# Mutating an antibody Fv against a bacterial peptidase A2 domain-containing protein

Target, a bacterial peptidase A2 domain-containing protein: MNLYIDKKNHPHIKLTVFLSSKPLIVDCYVDTGFSGGISLPADLHSHFKQDAYTIQDFEIGDGSTFSSDVYKIKVQYGQTSKYLTLIFTPSPDILVGIEFLTGFKFTLDLKNFKIQLE

Starting Fv, numbered sequentially along each chain: VH: EVQLVQSGAEVKKPGSSVKVSCKASGYSLRYDYISWVRQAPGQGLEWMGEIDPYLDTTYYAQKFQGRVTITADESTSTAYMELSSLRSEDTAVYYCARVSFLKPSGYYWGQGTLVTVSS VL: NFMLTQPHSVSESPGKTVTISCTRSSGGEINDYVQWYQQRPGSAPTTVIYRASNRASGVPDRFSGSIDSSSNSASLTISGLKTEDEADYYCQSIDIIIYTDVFGGGTKLTVL

Every structure and outcome described here was computed, not measured.

## Step 1. Heavy Y54→F / S100→H / K103→N

Heavy Y54→F / S100→H / K103→N scored about level with the starting design, which remained the running best. Without its hydroxyl, heavy F54 lost the hydrogen bond to target D43. Heavy H100 gained packing on target H47 and a backbone hydrogen bond to S21, while heavy N103 stayed against target K49. Gains and losses may have cancelled.

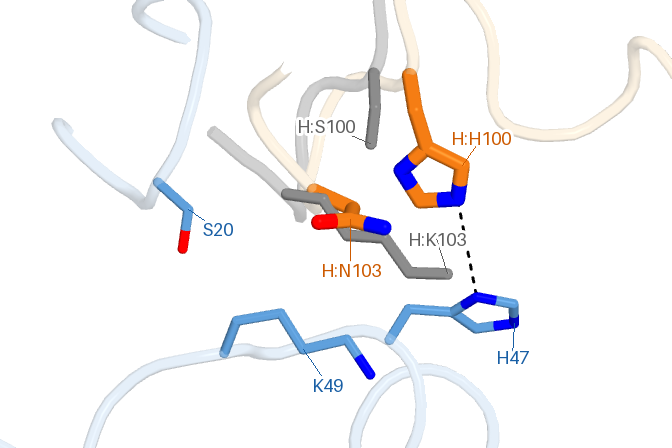
Heavy K103→N / S100→H near target S20, H47 and K49, with old side chains gray, new ones orange and target residues blue. Dashes in these pictures mark polar contacts in a single prediction; some don't hold up in repeat predictions, and the text doesn't count them.

## Step 2. Heavy V99→L

Heavy V99→L gave a far poorer predicted binder and was dropped. The valine, in CDR-H3, had rested against target K22. The mutant could not be placed reliably on the target, so its contacts offered no explanation.

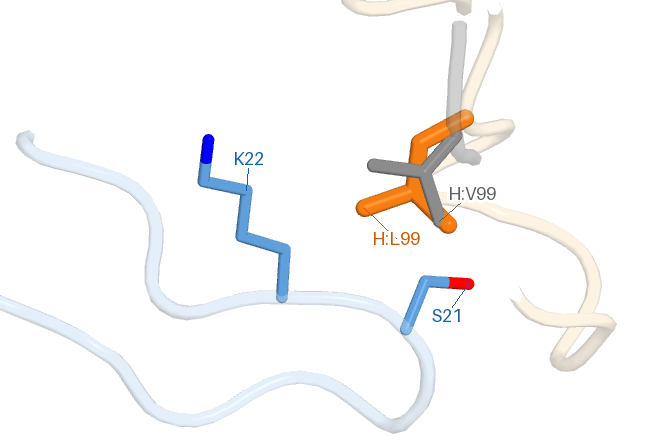
Heavy V99→L beside target S21 and K22.

## Step 3. Heavy L102→I

With heavy L102→I, the modelled interaction got stronger, and the mutant became the running best. Isoleucine kept this CDR-H3 position's contacts with target L44, H47 and F48 and added L19. Neighbouring heavy F101 also reached target L44. The differently branched side chain may have suited this largely hydrophobic patch in that background.

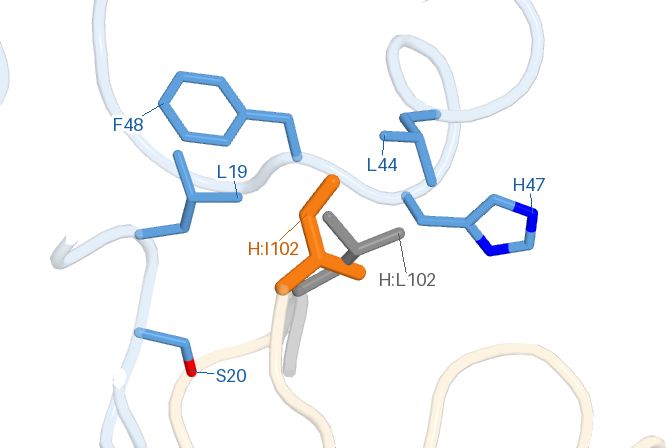
Heavy L102→I among target L19, S20, L44, H47 and F48.

## Step 4. Heavy Y59→T / light Y50→R / light Y99→I

Heavy Y59→T / light Y50→R / light Y99→I scored far below the running best and was discarded. Heavy T59 lost a glancing contact with target I25, and light R50, in the framework, lost the tyrosine's packing on target S21. Light I99 still lay against target I25 and added P23. Further away, heavy Y54 lost its hydrogen bond to target D43, and heavy I102 left target L19 and F48. No single mutation could be blamed.

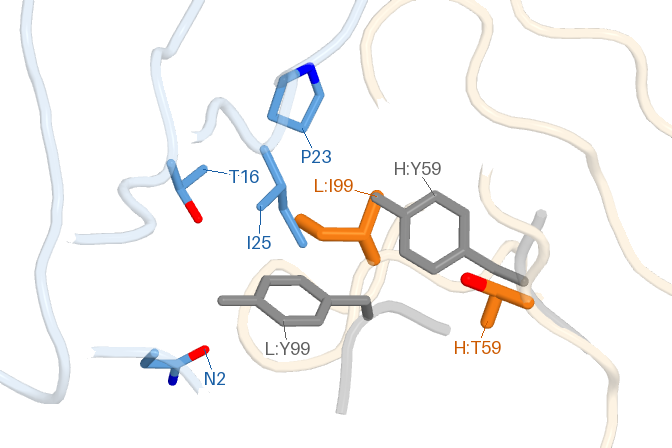
Light Y99→I / heavy Y59→T with target N2, T16, P23 and I25.

## Step 5. Heavy Y33→F / S100→H / I102→L

Heavy Y33→F / S100→H / I102→L produced a better predicted binder and was carried forward. Heavy F33, in CDR-H1, kept its packing on target K22 and L24 but gave up a hydrogen bond to the P23 backbone. Where serine had only grazed the surface, heavy H100 packed against target H47 and hydrogen-bonded to it. The restored heavy L102 covered the same patch as isoleucine and added a backbone hydrogen bond to target S20. This step alone could not apportion the gain.

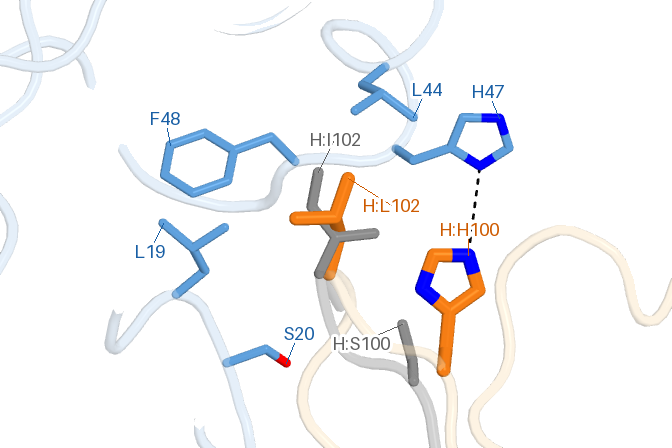
Heavy I102→L / S100→H with target L19, S20, L44, H47 and F48.

## Step 6. Heavy L102→V / heavy P104→G / light D101→G

Heavy L102→V / heavy P104→G / light D101→G weakened the modelled interaction and was not kept. The shorter heavy V102 met target S46 and H47 but no longer L19, L44 or F48. The glycines removed heavy P104's contact with target K49 and light D101's salt bridge to target K22. The pose shifted, plausibly because several anchors loosened together.

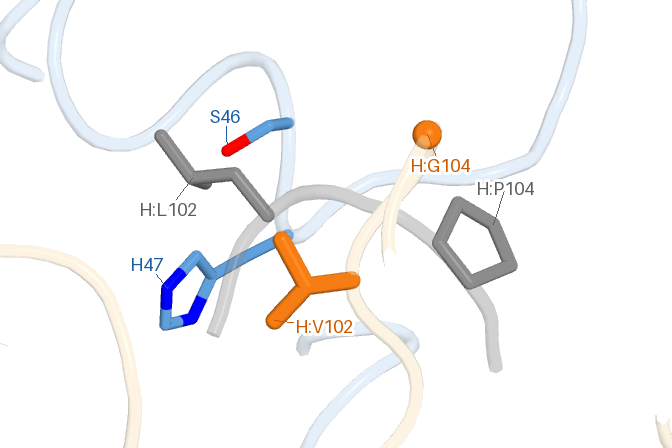
Heavy L102→V / P104→G near target S46 and H47, with the old binder laid onto the new pose.

## Step 7. Heavy V99→L

Heavy V99→L, applied to the step 5 design, was predicted to be harmless but no improvement, so valine stayed. The valine had only brushed target S21, whereas leucine packed on both S21 and K22. Light R51 meanwhile lost its contact with target S21. The contrast with step 2 suggested that tolerance of leucine depended on the background, which now included heavy F33 and H100.

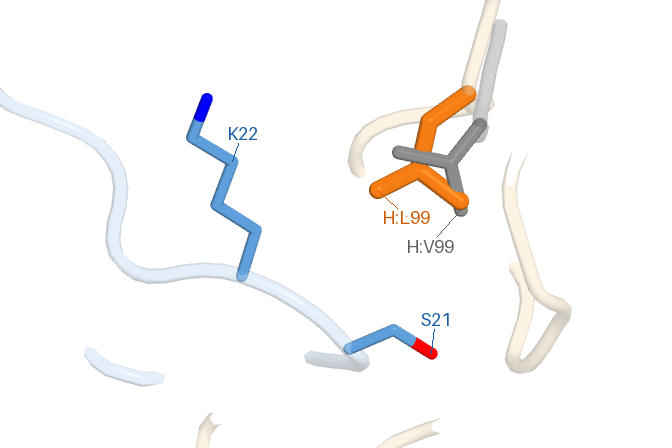
Heavy V99→L with target S21 and K22.

## Step 8. Heavy K103→Q / light Y99→Q / light D101→L

Heavy K103→Q / light Y99→Q / light D101→L scored below the running best and was set aside. Light L101 could not replace the aspartate's salt bridge to target K22. Light Q99 hydrogen-bonded to that lysine but lost the ring's packing on target K22 and P23. Heavy Q103 contacted target K49 and the H47 backbone. A neutral hydrogen bond may have been a poor substitute for a charge pair.

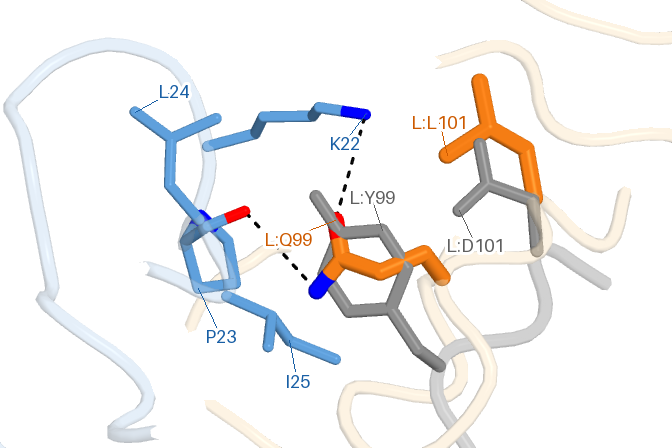
Light Y99→Q / D101→L along target K22, P23, L24 and I25.

## Step 9. Heavy Y107→E / light Y33→W / light Y99→H

Heavy Y107→E / light Y33→W / light Y99→H was predicted to be very harmful and was dropped. All three tyrosines had surrounded target K22: heavy Y107 hydrogen-bonded to it, while light Y33 and Y99 lay against it and target P23. No dependable binding arrangement emerged, perhaps because this aromatic enclosure was disrupted.

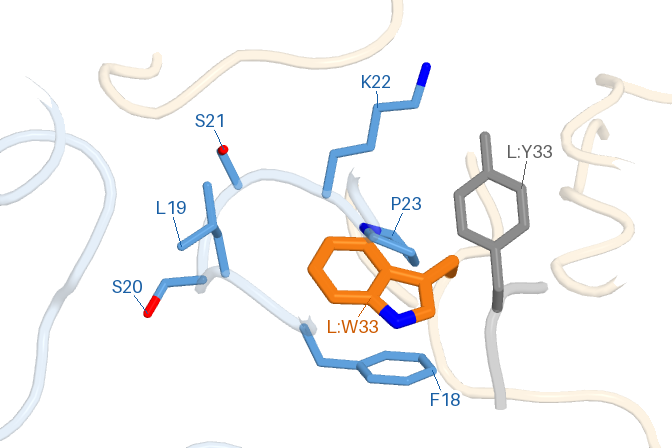
Light Y33→W beside target residues F18 through P23.

## Step 10. Heavy K103→Q

Heavy K103→Q alone left the modelled interaction essentially unchanged, and lysine was retained. The backbone hydrogen bond to target S20 survived, while packing moved from target H47 to K49. The positive charge seemed dispensable, which pointed to the light-chain mutations as the likelier cause of the loss in step 8.

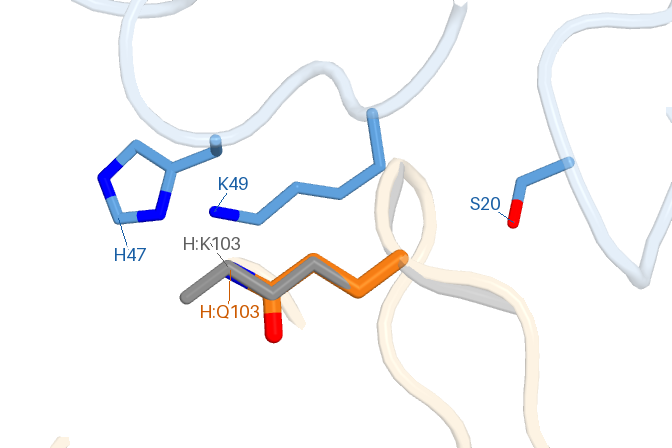
Heavy K103→Q with target S20, H47 and K49.

## Step 11. Heavy F33→Y

Heavy F33→Y made a poorer predicted binder, so phenylalanine stayed. The hydroxyl restored the hydrogen bond to the target P23 backbone, but light Y99 lost its packing on that proline, and light I96 traded target T16 for Q76. Burying a hydroxyl carries a desolvation cost that a hydrogen bond may not repay. This isolated reversal suggested that heavy F33 had contributed to the gain in step 5.

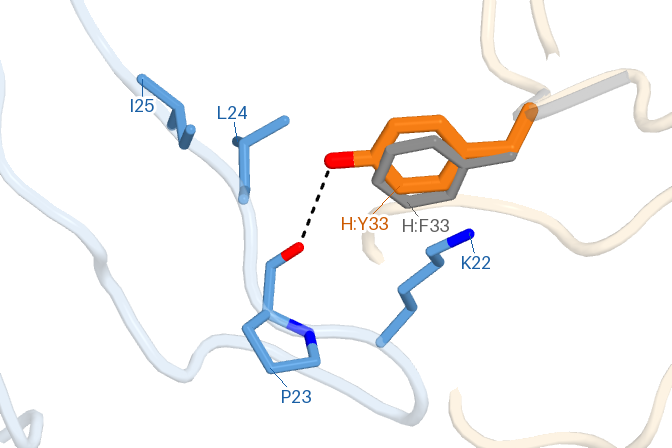
Heavy F33→Y against target K22, P23, L24 and I25.

## Step 12. Heavy P104→H / heavy S105→H / light Y33→W

After heavy P104→H / heavy S105→H / light Y33→W, the modelled interaction got much weaker, and the running best stood. Light W33 preserved the tyrosine's contacts with target S21, K22 and P23. The visible losses lay in CDR-H3: heavy H104 left target K49 for S20, heavy H105 and K103 lost backbone hydrogen bonds to target S21 and S20 respectively, and heavy L102 lost target F48. A distorted loop was plausible, though the tryptophan could not be cleared.

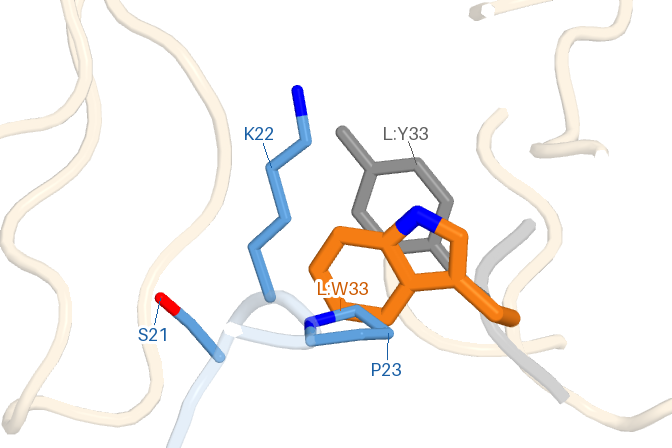
Light Y33→W with target S21, K22 and P23.

## Step 13. Heavy L55→F / heavy H100→A / light I97→S

Heavy L55→F / heavy H100→A / light I97→S scored on a par with the running best and was not adopted. The larger heavy F55 extended from target L24 to V26 and I94, while heavy A100 gave up the histidine's hold on target H47. Light I97 had been only marginally in contact. Added hydrophobic packing may have offset the missing histidine.

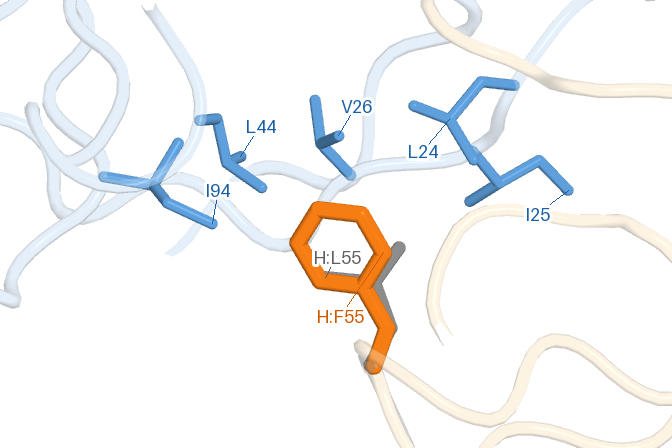
Heavy L55→F near target L24, I25, V26, L44 and I94.

## Step 14. Heavy L55→I / heavy L102→D / light Y33→H

Heavy L55→I / heavy L102→D / light Y33→H yielded a much poorer predicted binder and was discarded. Its placement was too uncertain to assign contacts. Aspartate put a charge where heavy L102 had met target L19, L44 and F48, a likely penalty. The other mutations could also have disturbed packing along target S21 to L24.

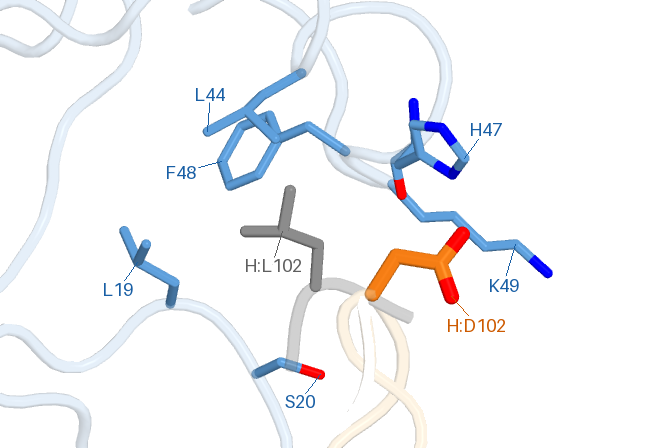
Heavy L102→D, laid onto the earlier design's pose, with target L19, S20, L44, H47, F48 and K49.

## Step 15. Heavy E50→T

Heavy E50→T scored far below the running best, and glutamate was kept. This CDR-H2 residue had formed a salt bridge with target K22. The short, neutral threonine made no lasting contact, and the Fv took a different pose, suggesting that the charge pair helped set its orientation.

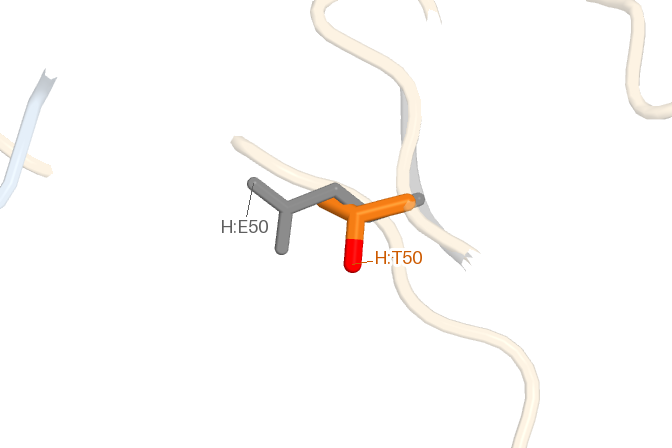
Heavy E50→T with the old binder laid onto the new pose and no target residue near enough to draw.

## Step 16. Heavy D52→L / F101→L

Heavy D52→L / F101→L was predicted to be helpful and became the running best. Heavy position 52 only skimmed target L24 before and after. Heavy L101 exchanged the ring's packing on target L24 and L44 for faint contacts with those residues, L19 and S20. Elsewhere, heavy V99 gained packing on target K22, and light Y33 reached target F18 and hydrogen-bonded to the S20 backbone. The mutated residues' own contacts did not explain the gain, which may have come from their neighbours settling closer.

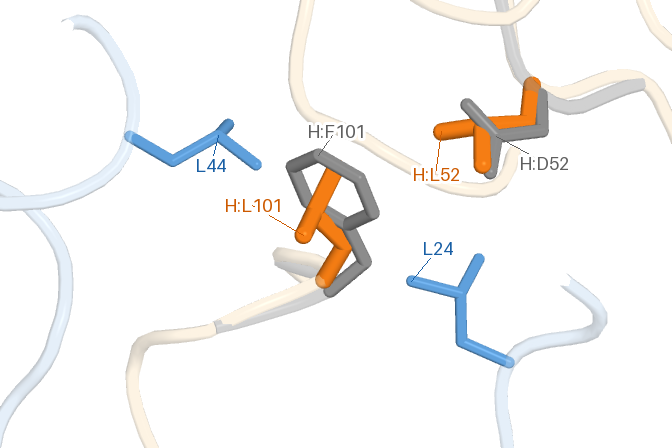
Heavy F101→L / D52→L near target L24 and L44.

## Final design

The step 16 design was the best overall. It carried heavy Y33→F / D52→L / S100→H / F101→L with an unchanged light chain, and was a far better predicted binder than the start, with a confidently modelled interface.

Final sequence: VH: EVQLVQSGAEVKKPGSSVKVSCKASGYSLRYDFISWVRQAPGQGLEWMGEILPYLDTTYYAQKFQGRVTITADESTSTAYMELSSLRSEDTAVYYCARVHLLKPSGYYWGQGTLVTVSS VL: NFMLTQPHSVSESPGKTVTISCTRSSGGEINDYVQWYQQRPGSAPTTVIYRASNRASGVPDRFSGSIDSSSNSASLTISGLKTEDEADYYCQSIDIIIYTDVFGGGTKLTVL

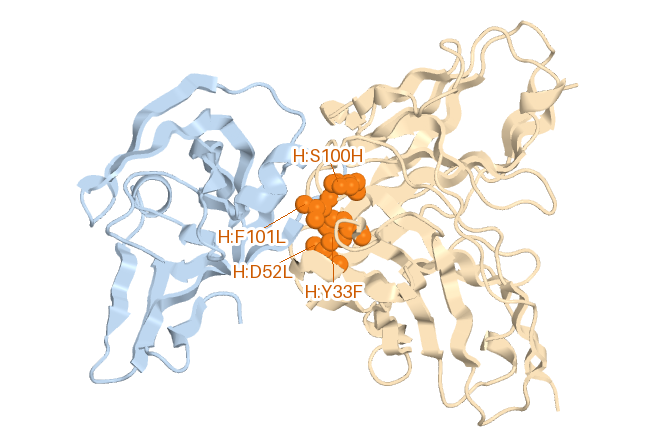
The whole final complex, with the target pale blue, the binder pale orange and side chains that differ from the start as orange spheres.

## What the target wants from a binder

The predictions favored enclosing target K22 with acids and aromatic rings. Heavy E50 and light D101 supplied salt bridges, heavy Y107 supplied a hydrogen bond, and heavy F33, light Y33 and light Y99 packed along target S21 to I25. At heavy 33, phenylalanine was preferred to tyrosine despite the lost hydrogen bond.

They also favored leucine or isoleucine at heavy 102 against target L19, L44, H47 and F48, with the CDR-H3 backbone bonded to target S20 and S21. Heavy H100 suited target H47 but appeared replaceable, and leucines at heavy 52 and 101 helped as a pair. Heavy 103 accepted glutamine, whereas heavy 99 accepted leucine in only one background.

The clearest change to avoid was removing the acid at heavy 50. On evidence from combined mutations only, the predictions also disfavored losing light D101, shrinking or charging heavy 102, altering heavy P104 and S105, and replacing several interface tyrosines at once.